# Fitting a nanobody to the strands and loops of an acetyltransferase

## The starting design and how it sat

The target was a [ribosomal protein bS18]-alanine N-acetyltransferase from Propionibacteriales, an enzyme that acetylates the N-terminal alanine of a ribosomal protein. The binder was a nanobody, a single antibody domain that reaches its target mainly through three loops, CDR1, CDR2 and CDR3. Residues are numbered sequentially along each chain as shown.

Target sequence: MSVRPATEADLAAVVASEAAGFGVDAWSEGLVAEGIAGRLPTVRYLVAEVDGRVVGHAVASLVDDVAELQRIAVDPEQRRQGLATRLLADVLETAGREGAARLLLEVREDNVEALAFYAAHGFVEVGRRPRYYRSGATAVVLERPVRMEP

Starting binder sequence: QVQLVESGGGSVQAGGSLRLSCAASGQTNALRNYGWFRQAPGKEREGVAALRTLFGSTYYADSVKGRFTVSLDNAKNTVYLQMNSLKPEDTALYYCAAGIGFSNALLNTDAVDYWGQGTQVTVSA

Predicted starting complex, target first:
């Protein structure tokens, strides 16, 4: 398994993953294409690949000393193999190389599994955004340092 | 896939007011922030005012605090810059800006993913 920057060849796989995982909240093909092509200066797309097949992706933004994990998605069959942890680690490594001190993210308040995952990885709640998603769900804002003190 | 279109620029005498508008279209639900930047001839583009799309937090350059107000009409996806007590030093091309990323430094061009084409503001003495 490897994690690498997305290329134009990955567009169809990432778009399909967005539709399957996020439904009405899925990002459009046009927005995904802009990000993968490097036309959005703040945005980085990463893919996880196993045997030539994209099995997960992550999207991060970086502005000044703050990175934001915009997306993390994993094929259901790969979730018990620590793929989300590996994607997060690579996002943190990328953010650190690019000068970020903190990583933020937003997650649906009813996504108990994701909340537990992020709490286990050192994230703490710093705010909420009511009715942020098209569905009307509240976003919980979480934050951690890019580098954790031993 | 976001487009930003500014309007409302023009000429005004010092002490006057103008209101700039920026209509956003496309995938606007991805945007975390809007901003107004300006560029005078021979100078670098500088941040003027910004807001977050949720909770309405606003940020201003020191040179415009108390004179300029940024606001957002979510229903119309339109950002406004109300400019009062205008000075000749405010003469510039004003750009609407929007970003996907979260930042505490919203007046930095590094926070911008989408730019408008700009609208000219000219303030005569």

Every structure and every change in binding described here was computed, not measured, and whether any of these designs binds in reality is unknown.

In the starting model, the binder lay across a set of target strands and the loops beside them. In CDR1, binder Arg32 formed salt bridges with target Glu68 and Glu106, while Gln27 hydrogen-bonded to Ser28. In CDR2, Leu54 and Phe55 rested against target Arg129. CDR3 covered the most ground: Ile100 lay on Val43, Phe102 sat on Val66, Glu68 and Leu104, and Asp113 hydrogen-bonded to Thr42. Tyr114 touched Leu40 and hydrogen-bonded to Glu34, on a target helix.

## CDR2 beside Arg129

The first variant carried one edit, Leu54 to Ile, in CDR2. Predicted binding was essentially unchanged, so the starting design remained the running best. Leu54 had touched target Arg129 and Tyr132; Ile54 kept the contact with Arg129 but lost the one with Tyr132. The two side chains are equally greasy and differ only in shape, which may be why so little changed.

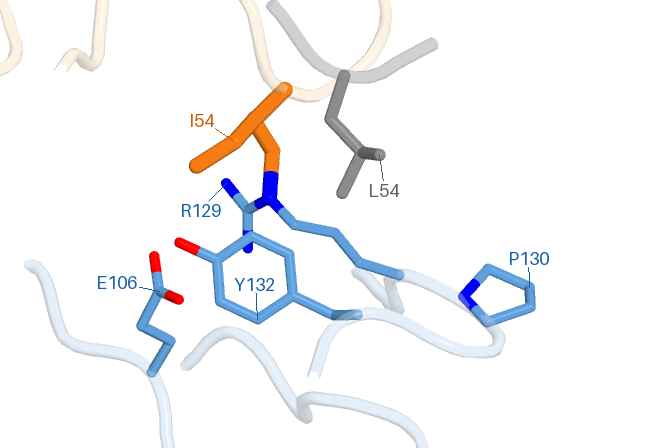
Leu54 to Ile, with the old side chain in gray, the new one in orange and target residues, including Arg129 and Tyr132, in blue. Only one of the repeated predictions is pictured each time, with dashes for its possible hydrogen bonds; the text counts only contacts that most of the models share.

## CDR3 across the strands

The next variant changed Ile100 to Gln, in the part of CDR3 that runs beside target Val43 and Gln70. The edit is expected to enhance affinity, and it was carried forward into the running best. Ile100 had rested on Val43 while its backbone hydrogen-bonded to Gln70. Gln100 kept both contacts, and its side chain added a hydrogen bond to Gln70 while its backbone gained one to Ser61. A polar side chain probably suited this spot because it could pair with the polar Gln70 without giving up Val43.

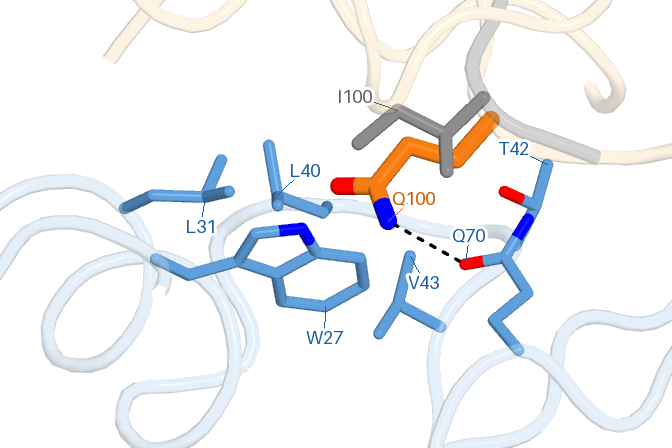
Ile100 to Gln, near target residues Val43 and Gln70.

Three CDR3 edits then came together: Phe102 to Trp, Asp113 to Ile and Tyr114 to Arg. The predicted effect was strongly negative, and the running best was kept. Trp102 lost the contacts that Phe102 had made with Val66 and Leu104, and met Glu68 instead. Ile113 still touched Leu40 but lost Asp113's hydrogen bonds to Thr42. Arg114 exchanged Tyr114's contact with Leu40 and hydrogen bond to Glu34 for a salt bridge with Glu34. The lost hydrogen bonds and greasy contacts plausibly outweighed that new charge pair, but this variant alone cannot divide the blame.

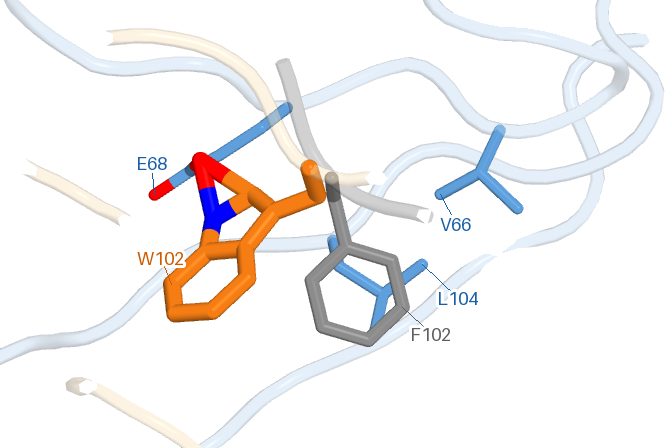
Phe102 to Trp, near target residues Val66, Glu68 and Leu104.

Another variant combined Leu54 to Ile in CDR2 with Gly101 to Ala and Phe102 to Ile in CDR3. Predicted binding was improved, and all three edits entered the running best. Ile54 kept the contacts with Glu106 and Arg129 but lost the one with Val141. At position 101, a backbone hydrogen bond to Thr42 gave way to contacts between Ala101 and both Thr42 and Val63. Ile102 touched Val66 and Leu104, as Phe102 had, and also Glu68. The added nonpolar contact in CDR3 may have helped, though the gain belongs to the set and not to any one edit.

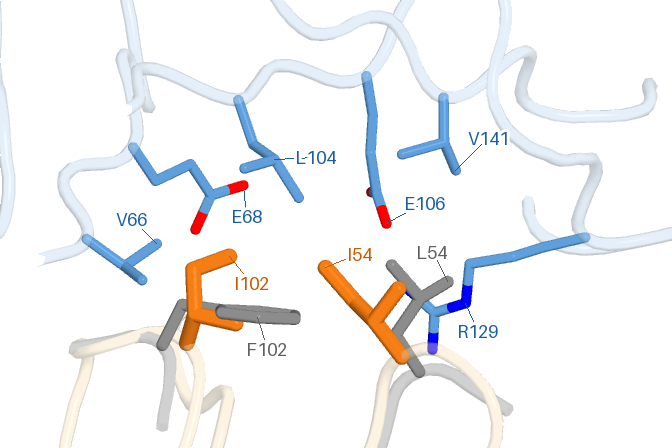
Phe102 to Ile and Leu54 to Ile, near target residues Val66, Leu104, Glu106 and Arg129.

The following variant tested one of those positions alone, changing Ile102 to Phe. It is expected to reduce affinity by a large margin, and Ile102 stayed. Phe102 still touched Glu68 and Leu104 but no longer Val66, and backbone hydrogen bonds from Ala30 to Gln70 and from Thr53 to Arg129 disappeared. The likely reason is size: with the neighboring residues now in place, the larger ring seems to have fitted less well than the compact Ile.

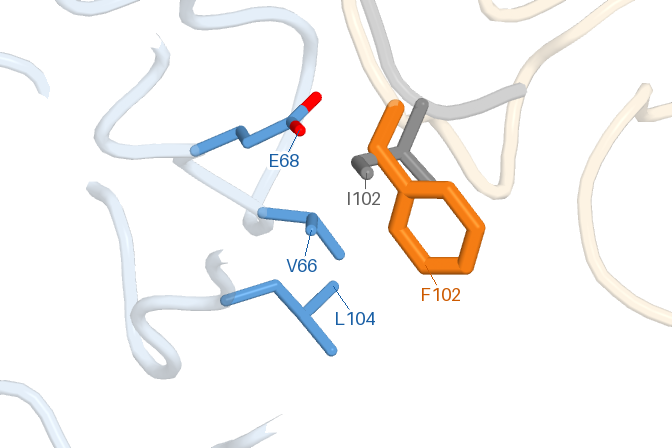
Ile102 to Phe, near target residues Val66, Glu68 and Leu104.

At the same position, Ile102 to Arg was tried next. Predicted binding was far weaker, and the running best did not change. Arg102 formed salt bridges with Glu68 and Glu106, but it lost contact with Val66 and came close to Arg129, which carries the same charge. Those acidic residues were already paired with binder Arg32, so a second positive charge probably added too little to repay the lost greasy contact and the repulsion.

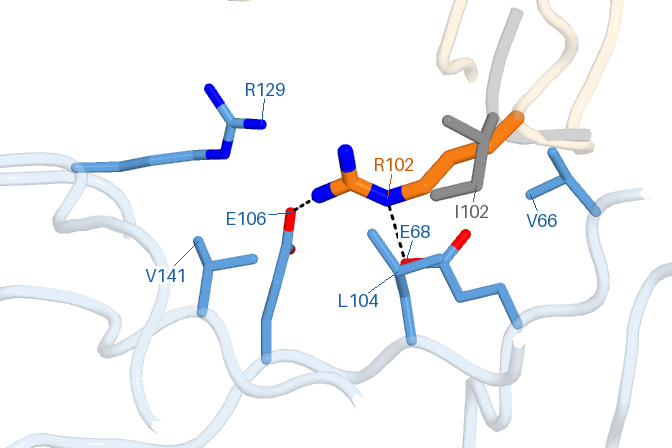
Ile102 to Arg, near target residues Glu68, Glu106 and Arg129.

## CDR2 and the strand residue Glu106

Attention returned to CDR2 with a single edit, Ile54 to Leu. The predicted effect was negative and large, so Ile54 was retained. Ile54 had touched both Glu106 and Arg129, whereas Leu54 touched only Arg129; Ala111, away in CDR3, also lost its contact with Val63. The same pair of residues had been nearly interchangeable in the starting design, so the preference for Ile appears to depend on the surrounding edits. The few contacts that changed do not fully explain so large a drop.

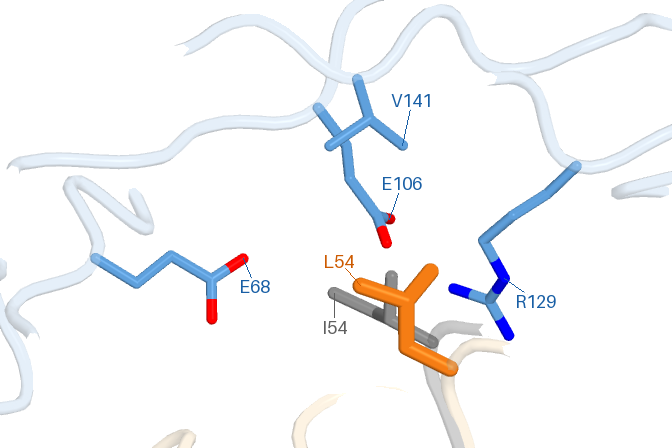
Ile54 to Leu, near target residues Glu106 and Arg129.

## CDR1 beside Trp27

In CDR1, Ala30 to Val was tested next to target Trp27. This edit is expected to enhance affinity, and Val30 joined the running best. Both residues touched Trp27 and made a backbone hydrogen bond to Gln70, so the direct contacts looked alike. Elsewhere, Ala101 gained a contact with Ser61, while Ile54 lost Glu106 and Tyr114 lost its contacts with Glu34. Val offers more nonpolar surface than Ala, which may have strengthened the contact with Trp27, but the list of contacts does not prove it.

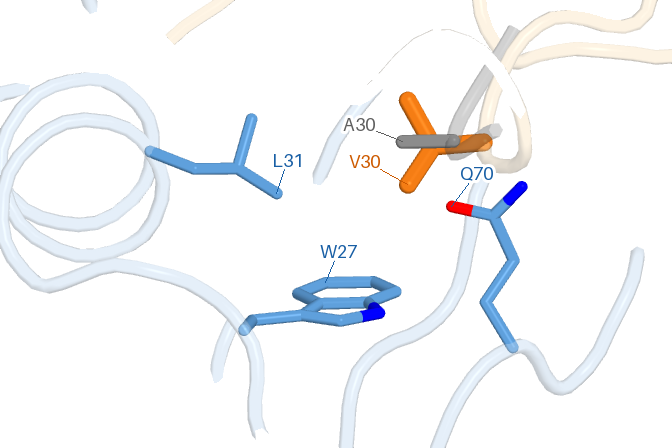
Ala30 to Val, near target residues Trp27 and Gln70.

## The CDR3 stretch from Val63 to Glu34

Further along CDR3, Ala111 was changed to Asn. Predicted binding was about the same, and Ala111 was kept. Ala111 had only grazed Thr42 and Val63; Asn111 made a firmer contact with Val63, while Ala101 lost its contact with Ser61. A polar group set against greasy Val63 would be expected to gain little, which fits the flat result.

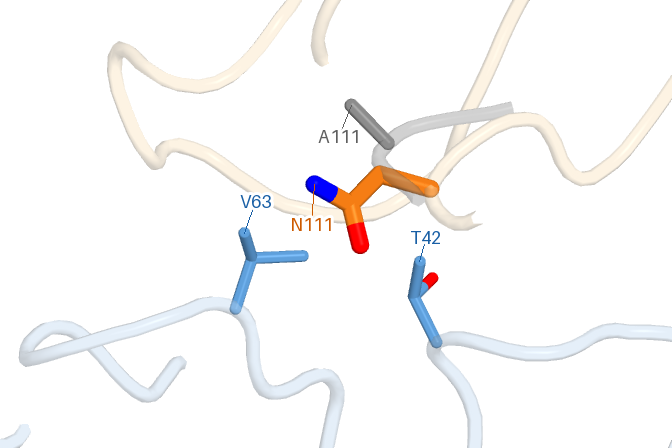
Ala111 to Asn, near target residues Thr42 and Val63.

The next variant changed Asp113 to Ser, at the target loop formed by Leu40, Pro41 and Thr42. Predicted binding was greatly reduced, and Asp113 remained. Its side chain had hydrogen-bonded to both the backbone and the side chain of Thr42 while touching all three loop residues. Ser113 lost both hydrogen bonds and only skimmed Leu40 and Pro41. Ser is polar too, but it is shorter and uncharged, and probably could not replace what Asp supplied.

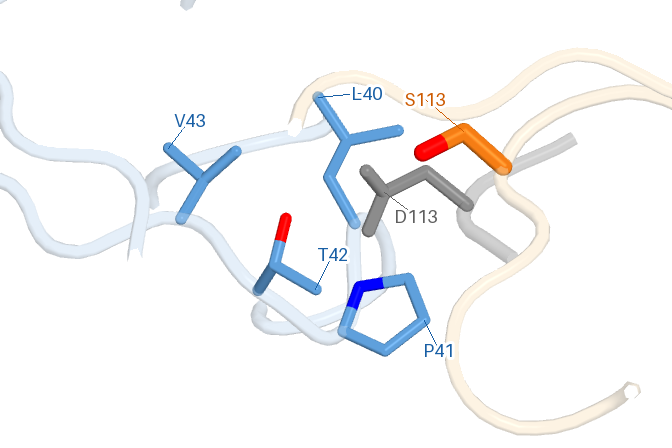
Asp113 to Ser, near target residues Leu40, Pro41 and Thr42.

One residue along, Tyr114 to Lys gave no meaningful change in predicted binding, and the running best stood. Tyr114 had been resting on Leu40. Lys114 kept that contact and added a salt bridge with Glu34, but Arg32 lost its hydrogen bond to Tyr132 and Ser103 its contact with Val63. The new charge pair may simply have been offset by these losses.

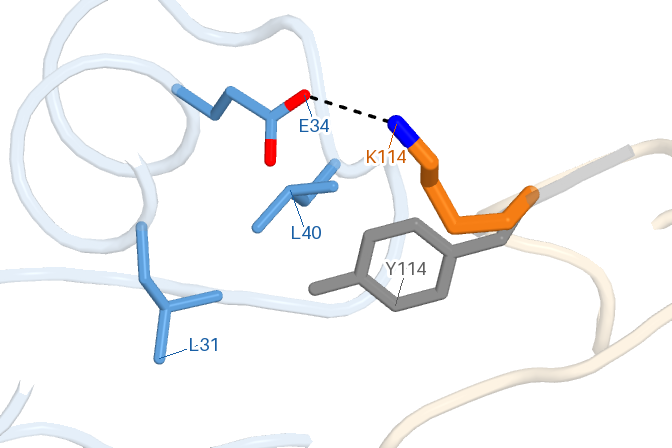
Tyr114 to Lys, near target residues Glu34 and Leu40.

The same residue was then changed from Tyr114 to Gly. Predicted binding was reduced, and Tyr114 was kept. Gly114 made no lasting contact with the target, and the same two contacts of Arg32 and Ser103 were lost as with Lys114. Since Lys114 had held its ground despite those losses, the missing side chain against Leu40 is the likelier cause.

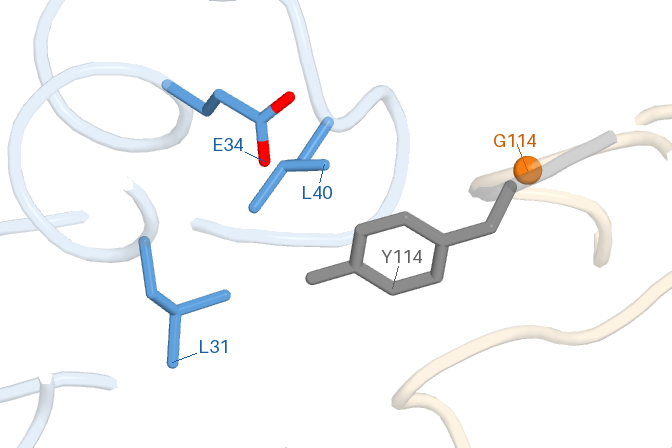
Tyr114 to Gly, near target residues Glu34 and Leu40.

## CDR2 near Leu104

Back in CDR2, Phe55 to Thr left predicted binding roughly where it was, and Phe55 stayed in the running best. Phe55 had touched Leu104, and Thr55 touched nothing steadily. Backbone hydrogen bonds from Asn29 to Tyr132 and from Val30 to Gln70 were also lost, while Asn104 gained one to Asp64. The large ring of Phe55 therefore seems to have contributed little.

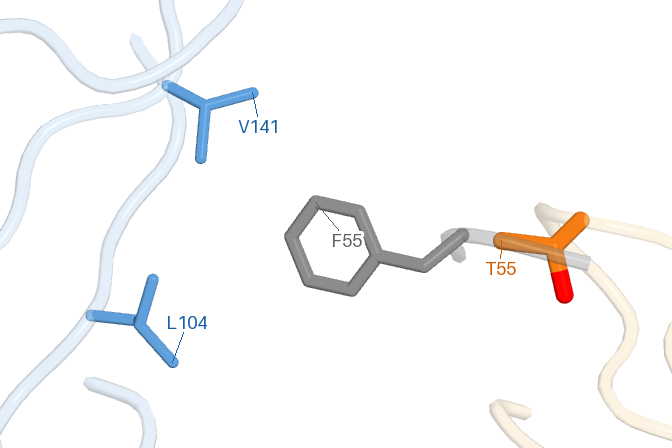
Phe55 to Thr, near target residues Leu104 and Val141.

## The CDR3 loop by Asp64 and Asp65

Three edits were made together in the outer part of CDR3: Asn104 to Phe, Asn108 to Lys and Asp110 to Glu. Predicted binding was effectively unchanged, and none was carried forward. Phe104 lost Asn104's hydrogen bond to Asp65, Lys108 came only loosely near Asp64, and Glu110 made no more than slight contact with Pro41 and Thr42. Ile54 gained contacts with Glu106 and Val141. This stretch looks tolerant, although opposing effects could have canceled.

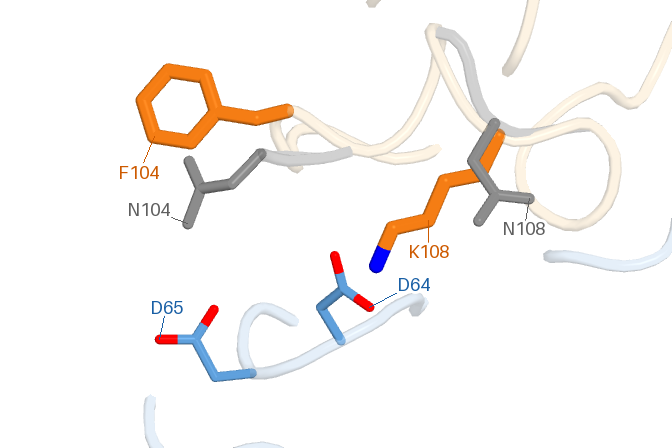
Asn104 to Phe and Asn108 to Lys, near target residues Asp64 and Asp65.

Another CDR3 variant joined Ile102 to Val, Asp110 to Lys and Asp113 to Ala. It is expected to reduce affinity greatly, and the running best was unchanged. Val102 kept Val66 and Glu68 but lost Leu104. Lys110 gained a salt bridge with Asp64 and a contact with Val63. Ala113 lost both hydrogen bonds to Thr42. That last loss, also seen with Ser113, is a plausible main cause, but the three effects were not separated.

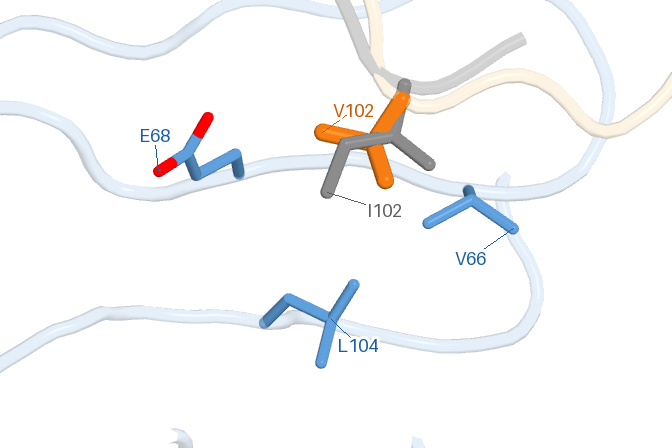
Ile102 to Val, near target residues Val66, Glu68 and Leu104.

## The best design

The best design overall was the one completed by Ala30 to Val. It also carried Leu54 to Ile, Ile100 to Gln, Gly101 to Ala and Phe102 to Ile, and its predicted improvement over the starting design was large.

Best binder sequence: QVQLVESGGGSVQAGGSLRLSCAASGQTNVLRNYGWFRQAPGKEREGVAALRTIFGSTYYADSVKGRFTVSLDNAKNTVYLQMNSLKPEDTALYYCAAGQAISNALLNTDAVDYWGQGTQVTVSA

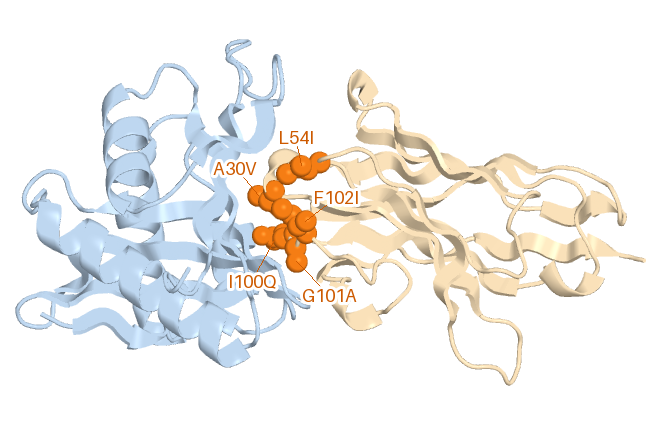
The whole complex, with the target in pale blue, the binder in pale orange and the side chains that differ from the start as orange spheres.

## What this target wants from a binder

The predictions favor a compact, branched, greasy side chain at binder position 102, against target Val66, Glu68 and Leu104. Ile served best; Phe and Arg were each predicted to be much worse in its place. Trp and Val appeared only in poor combinations, so their own effects remain uncertain.

Position 113 calls for Asp, which hydrogen-bonds to target Thr42. Ser alone was costly, and the variants with Ile or Ala, which lost the same bonds, also fared badly. At position 100, Gln is favored for pairing with Gln70 while still covering Val43.

Position 30 favors Val over Ala beside Trp27. Position 54 favors Ile near Arg129, but only clearly once the neighboring edits were present. Ala101 belonged to an improved set, and its own share is unknown. Position 114 needs a side chain that can cover Leu40: Tyr and Lys were predicted to be equivalent, and Gly worse.

Arg32 was never varied, but its salt bridges with Glu68 and Glu106 make it a sensible residue to keep. Positions 55 and 111 tolerated the single changes tried, and 104, 108 and 110 tolerated one joint change, so they are reasonable places to explore. What the predictions advise against is adding a positive charge at position 102, near Arg129, or giving up the hydrogen bonds to Thr42 in exchange for new contacts elsewhere.